# Minibinder replacements against a Flavobacteriales four helix bundle protein

The target is a four helix bundle protein from Flavobacteriales.

Target sequence: MHNCKELTIWLDSFEIAKVVYDYSAHIPQKEDYGLISQMRRCSVSVPSNIAEGASRSSDKNFCRFLEIVLGSSFELQTQIELSQELFKIEYAMIDELYLKLTKNQKMIRSLINKLRL

Starting binder: SESKETKKELAEELKGASPEAQKLAKELKKVKPKEAEPVSLKAMKEAKDPDDKQAFFLIAFVLSDEGKPEIKKAAKKDAIQLLKQIAKNQ

In silico complex, binder last:
Amino acid sequence: MHNCKELTIWLDSFEIAKVVYDYSAHIPQKEDYGLISQMRRCSVSVPSNIAEGASRSSDKNFCRFLEIVLGSSFELQTQIELSQELFKIEYAMIDELYLKLTKNQKMIRSLINKLRL
Amino acid sequence: SESKETKKELAEELKGASPEAQKLAKELKKVKPKEAEPVSLKAMKEAKDPDDKQAFFLIAFVLSDEGKPEIKKAAKKDAIQLLKQIAKNQ
């Protein structure tokens, strides 16, 4: 049943990716093929892997995709933190972006725990 | 308009890529502009190839009513690059 929780986690990750595209535009252009490219690719992989996992019939397979998603989400968070430290970027919605990330990660972890029971 | 030109450009790149991308290209040609995002998201959910899923996600964003023009331009560039890589792998 790909119901409200799966849809919520996916919709939130889609919104996170949009915000990451906006945030990463503030990183110096010399990072176009470095941190900007990596961050954007990582943010897109999250909703893509949720959608792939949700299309599967097996709870075990869905959990495997959700674990990949968590890995990508933590990598994304690390890349955002690094860009903040390296470039001291002023982004009005940075706290909201971190909240969206951590909320999404907690919901994904909760779903993994339920699917393993 | 710019929205129509973007949709046409993306459809051309889709035609040269995977079978799922070619299917999306045909569907985009049939639908009204406001239907383009939902159709692209459905294609993304149904696709099996991760590269297709990522490309279709970016297409959905580019064709949506949301986002700043420059950010959507960056997403469009990324989508086209990915579709060309997919086409190369066919």

All structures and binding effects here are computed estimates that only experiments could confirm.

## L41K

Binder L41, in helix 3, has no assignable partners because the starting design cannot be docked reliably. Under L41K, the predicted interface becomes neither stronger nor weaker. The pose stays uncertain, and the starting sequence remains the working design.

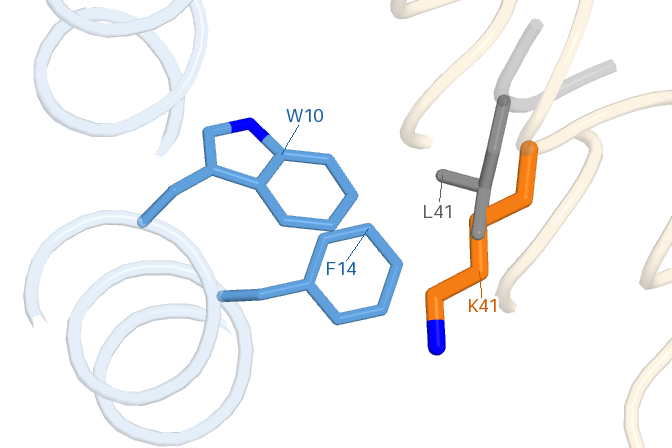
L41K near target W10 and F14, with the old side chain gray, the new one orange and target residues blue. Only one of the repeated predictions is pictured each time, with dashes for its possible hydrogen bonds; only those that persist from model to model count as bonds in the text.

## K45N, K48R, F57Y

Binder K45 (helix 3), K48 (loop) and F57 (helix 4) likewise have no known partners. For this mutant, predicted binding deteriorates. With no dependable pose, contacts cannot explain the decline, and the replacements are dropped.

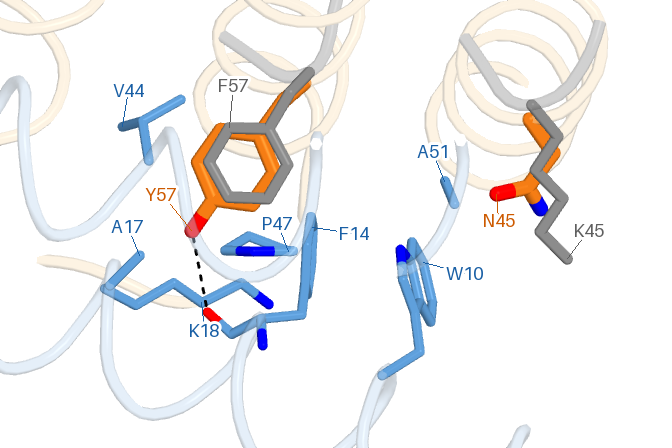
F57Y and K45N with target W10, F14, A17, K18, V44, P47 and A51.

## M44I, Q54K, K68Y

These replacements alter binder helix 3, helix 4 and a loop, all still unplaced on the target. The mutant is a weaker predicted hit than the working design. Docking remains unresolved, leaving the cause unknown, and none is kept.

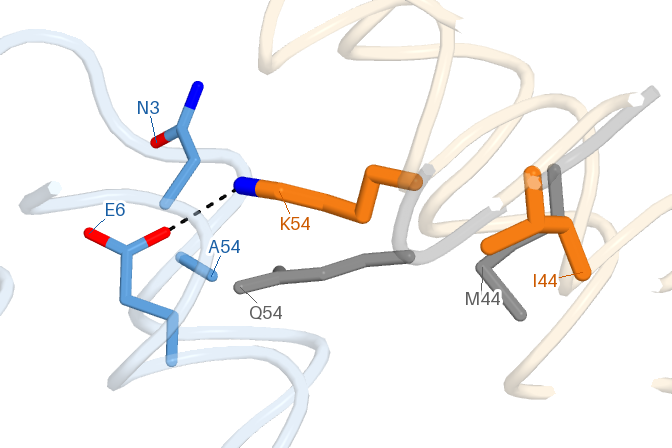
Q54K and M44I near target N3, E6 and A54, with the old binder superposed on the new pose.

## M44S, A75K, D78A

Binder M44 in helix 3 and A75 and D78 in helix 5 have no established contacts. Logged together, the replacements worsen predicted affinity. Again no trustworthy pose offers a reason, and the working design stands.

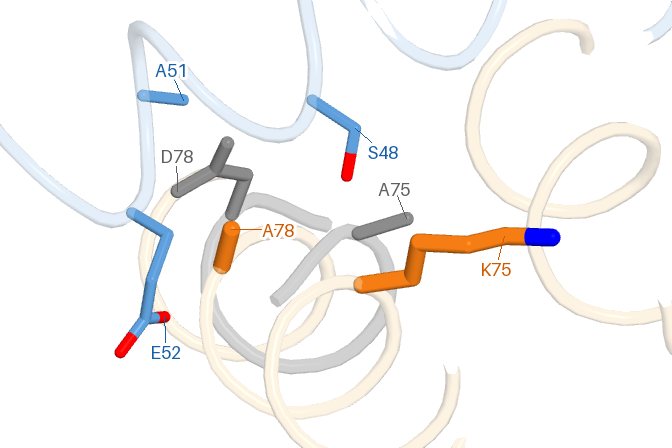
D78A and A75K near target S48, A51 and E52, with the old binder overlaid on the new pose.

## I71T

Binder I71 is a loop residue with no defined partner. When it comes to I71T, predicted binding stays about where it was. The smaller, more polar threonine rests against target Y21, but the mutant is not adopted.

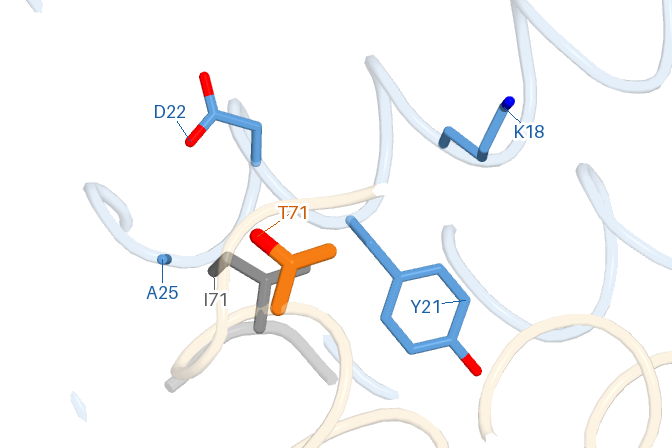
I71T with target K18, Y21, D22 and A25.

## L41K, K45F, I71T

None of these binder positions, 41 and 45 in helix 3 and 71 in the loop, has settled contacts in the working design. Under the combination, the predicted interface becomes far stronger.

K41 lies against target W10 and F14, although near the like charge of target K18. F45 meets target M1, W10 and A51, and T71 meets target Y21. The phenyl ring and lysine's hydrocarbon stem plausibly cover an exposed aromatic patch. L41K and I71T each made little difference alone, which points to F45, though it may need the others. All three enter the working design.

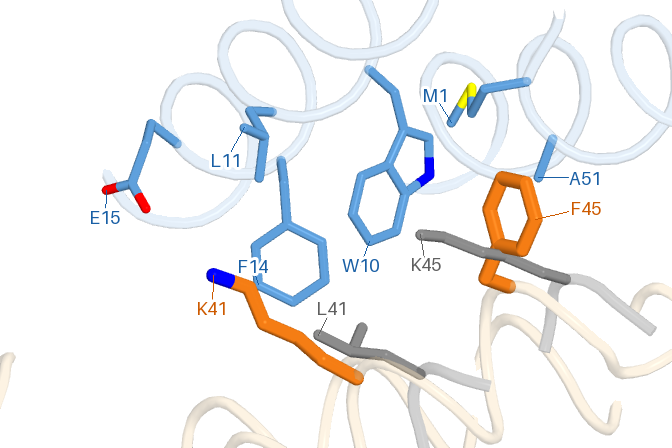
K45F and L41K with target M1, W10, L11, F14, E15 and A51.

## F61L

Binder F61, in helix 4, leans on target K18 and Y21. For the F61L mutant, predicted binding improves. Leucine keeps both partners, while binder F45 loses target M1. The contacts do not explain the gain, though a smaller hydrophobic side chain may fit more easily here. L61 is carried forward.

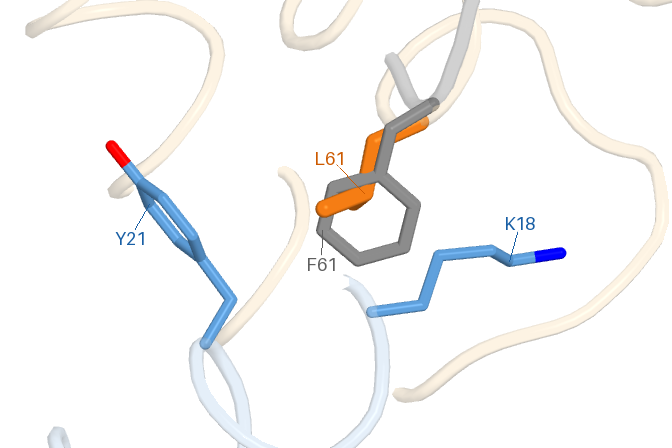
F61L with target K18 and Y21.

## F45K, F57L, L61I

Binder F45 covers target W10 and A51, F57 spans target F14, A17, K18, Y21 and V44, and L61 touches target K18 and Y21. This mutant is a far weaker predicted hit than the working design.

K45 finds no lasting partner. L57 reaches only target F14, V44 and P47, and I61 trades target Y21 for F14. Losing both aromatic rings probably costs more than new contacts elsewhere repay, but the effects cannot be separated. The set is discarded.

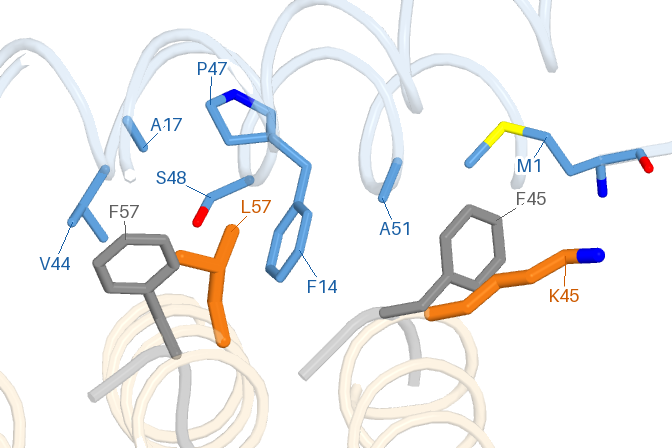
F57L and F45K with target M1, F14, A17, V44, P47, S48 and A51.

## K68E

Binder loop residue K68 forms a salt bridge with target D22. Logged K68E: predicted affinity worsens. Glutamate only grazes D22, presumably because an attractive charge pair has become a repulsive one. K68 stays.

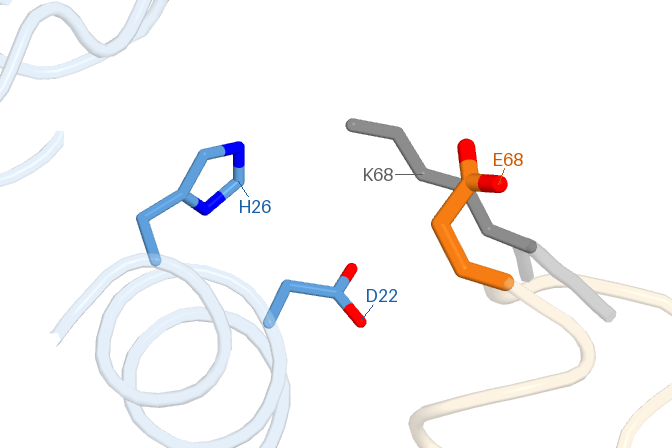
K68E with target D22 and H26.

## F57H

Binder F57 sits centrally, among target F14, A17, K18, Y21 and V44. With F57H, predicted binding gets much worse, and the binder can no longer be placed reliably. Histidine is smaller and more polar, so it likely fills this largely nonpolar site poorly. This single replacement marks F57 as an anchor, and it is retained.

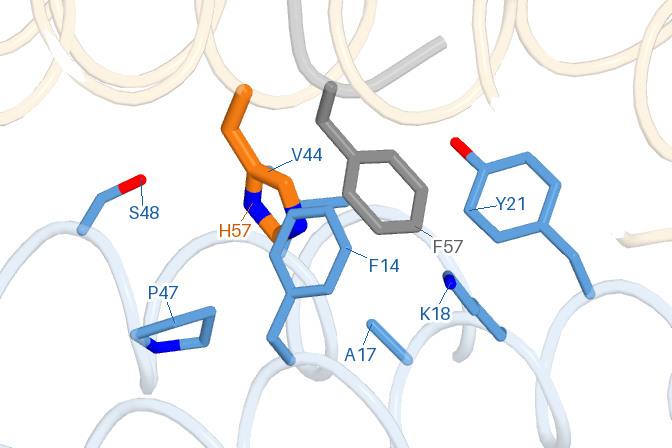
F57H with target F14, A17, K18, Y21, V44, P47 and S48.

## Q54L, T71R

Binder Q54, in helix 4, touches target V44, while T71 contacts target Y21 and hydrogen-bonds to target D22. Under these replacements, the predicted interface becomes much weaker.

L54 keeps V44. R71 forms a salt bridge with target D22 and a hydrogen bond to the backbone of target K18, but also approaches that lysine's positive charge. Binder K68 loses its own bridge, and binder F45 leaves target W10. The arginine may disrupt more than it adds, though Q54L could share the blame. Neither is kept.

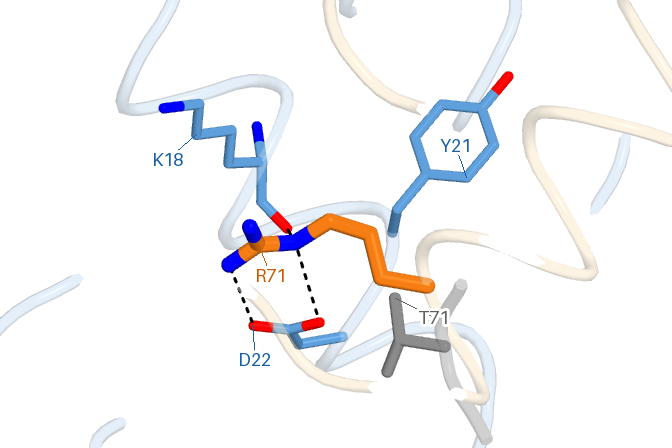
T71R with target K18, Y21 and D22.

## D78S

Binder D78, in helix 5, hydrogen-bonds to target Y21 and forms a salt bridge with target R40. For the D78S mutant, predicted binding deteriorates sharply. Serine holds neither partner, probably because it lacks the carboxylate's charge and reach. D78 stays.

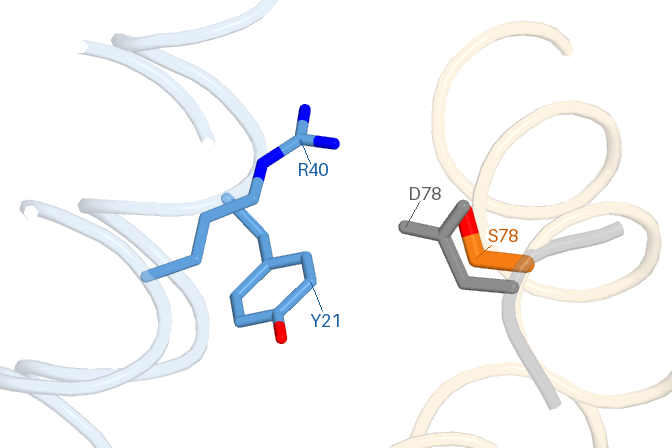
D78S with target Y21 and R40.

## K53E, A60F

In binder helix 4, K53 rests on target S48 and A60 just brushes target F14. The mutant is a much weaker predicted hit than the working design, and its pose is unreliable. Charge reversal at 53 or crowding at 60 could be responsible. Both replacements are dropped.

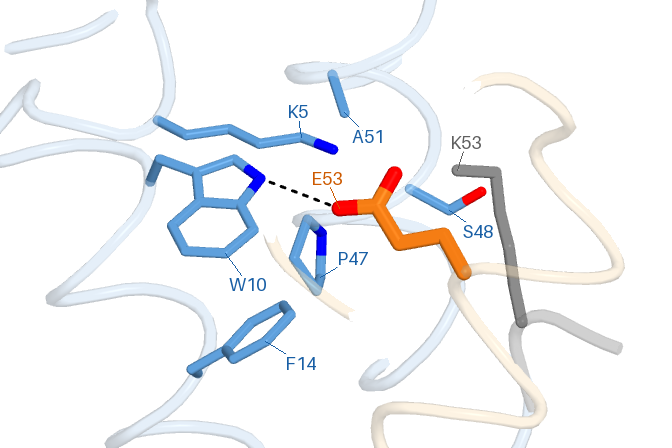
K53E with target K5, W10, F14, P47, S48 and A51.

## K41L

Binder K41 lies across target W10 and F14. Logged K41L, a return to the original residue: predicted affinity worsens. Leucine keeps only W10, and the salt bridge from binder E37 to target K18 disappears. Lysine's longer reach seems to help once the rest of the interface is in place, which could explain its lack of effect in the starting design. K41 stays.

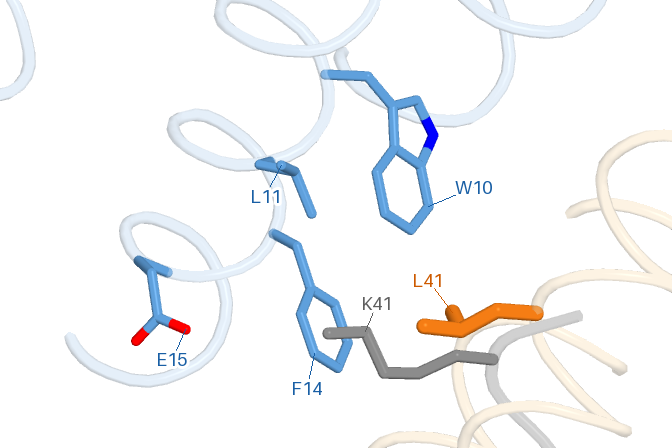
K41L with target W10, L11, F14 and E15.

## E13A, L82E

Neither binder E13 (helix 1) nor L82 (helix 5) makes sustained contact with the target. When it comes to this pair, predicted binding gets better.

A13 remains off the interface, while E82 touches target Y21 and hydrogen-bonds to it. Binder K41 gains a salt bridge with target E15, although binder K68 loses its bridge to target D22. The new bond to the tyrosine is a plausible cause, but E82 is not tested alone. Both replacements join the working design.

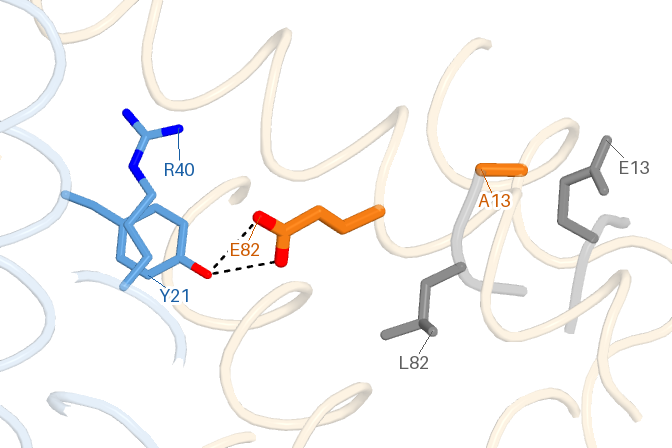
L82E and E13A, with target Y21 and R40.

## M44L, F57M

Binder M44 touches target W10, F14, P47 and S48, and F57 occupies its site between target F14, Y21 and V44. Under these replacements, the predicted interface becomes far weaker, and no dependable pose remains. Both new side chains are hydrophobic, so shape probably matters too: leucine branches where methionine extends, and methionine lacks a flat ring. Neither is kept.

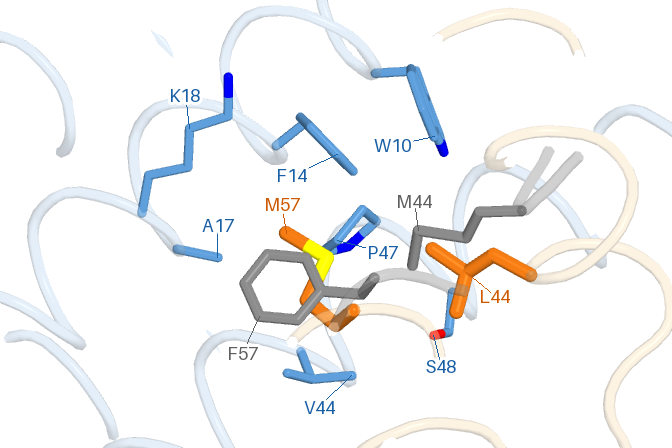
F57M and M44L with target W10, F14, A17, K18, V44, P47 and S48.

## S3N, A74Q

Binder S3, in helix 1, has no regular partner, and A74, in helix 5, only skims target A25. For this mutant, predicted binding improves.

N3 stays off the interface, while the longer Q74 settles against A25. Binder E66 loses both a salt bridge with target K18 and an unfavorable approach to target E15. Fuller contact at the interface edge may explain the gain, though neither replacement is isolated. Both are carried forward.

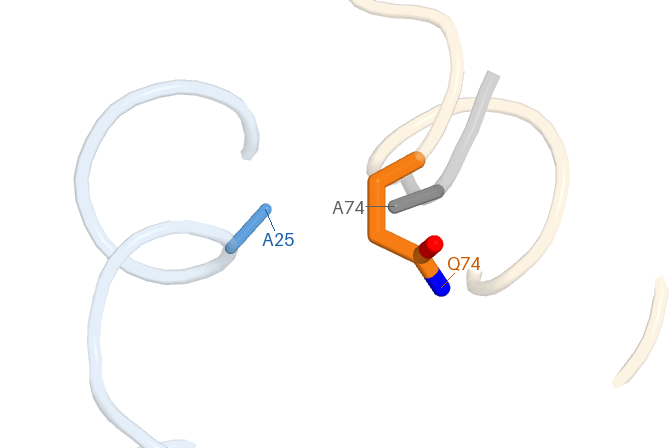
A74Q with target A25.

## K41T, K53H, A75M

Binder K41 covers target W10 and F14 and pairs with target E15. Binder K53 touches target S48, and binder A75 touches target Y21. The mutant is a far weaker predicted hit than the working design.

T41 contacts target M1 and W10, giving up F14 and E15, and binder E37 again loses its bridge to target K18. H53 adds a hydrogen bond to S48, and M75 extends to target D22. Shortening position 41 is a likely contributor, as with K41L, but the others may matter too. The set is discarded.

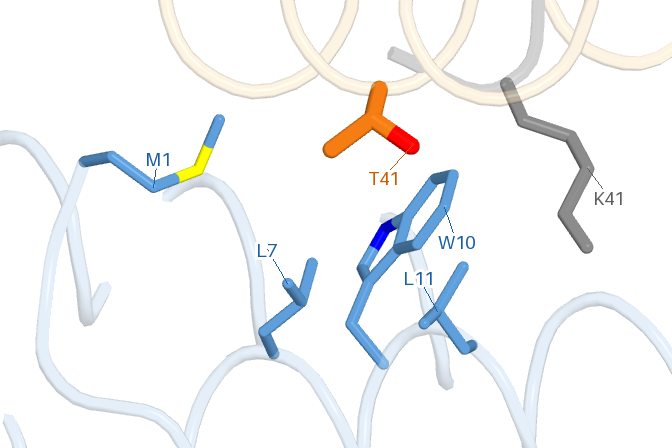
K41T near target M1, L7, W10 and L11, with the old binder superposed on the new pose.

## M44I, K48E, Q54K

Binder M44 contacts target F14 and P47, and K48 grazes target E52. Binder Q54 touches target V44 and hydrogen-bonds to target Y21. Logged together, the replacements greatly worsen predicted affinity, and docking becomes uncertain. Branching at 44, an acid near target E52 or loss of the amide at 54 could each contribute. None is kept.

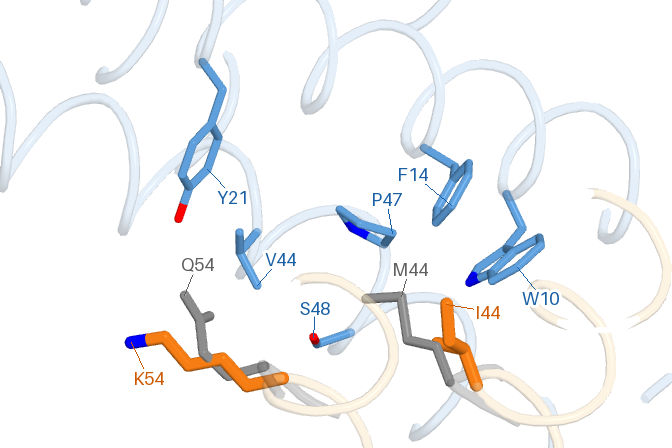
M44I and Q54K with target W10, F14, Y21, V44, P47 and S48.

## The final design and what the target favors

The best design carries S3N, E13A, L41K, K45F, F61L, I71T, A74Q and L82E. It docks confidently and is predicted to bind far better than the start.

Final binder: SENKETKKELAEALKGASPEAQKLAKELKKVKPKEAEPVSKKAMFEAKDPDDKQAFFLIALVLSDEGKPETKKQAKKDAIQELKQIAKNQ

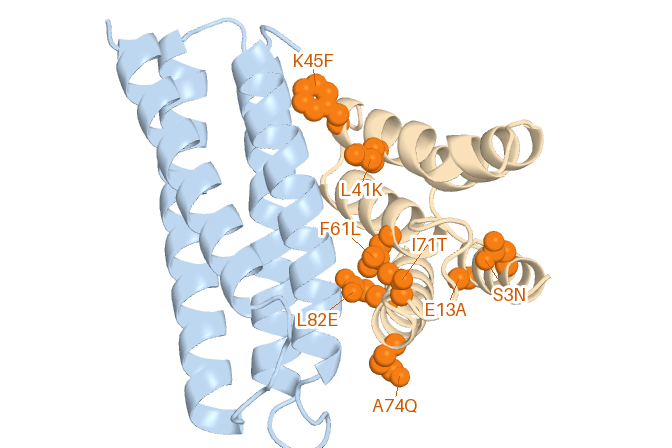
The final complex, with the target pale blue, the binder pale orange and side chains that differ from the start as orange spheres.

The predictions favor a nonpolar center built around target W10, F14, Y21 and V44. Binder F57 anchors it, with L61 preferred over phenylalanine beside target K18 and Y21. In helix 3, the favored arrangement has an aromatic ring at 45 against target W10, methionine at 44 against target F14 and P47, and a long lysine at 41 that covers the aromatics and reaches target E15.

Around that center, the predictions favor matched polar partners. Binder D78 pairs with target R40, binder E37 pairs with target K18, and binder Q54 and E82 hydrogen-bond to target Y21. Binder Q74 extends the edge to target A25.

They disfavor giving up phenylalanine at binder position 57, shortening 41, removing the carboxylate at 78, or placing an acid at 68 near target D22. Every mutant replacing binder M44 also fares worse, though always alongside other replacements. Added contacts do not appear to compensate when these central ones are disturbed.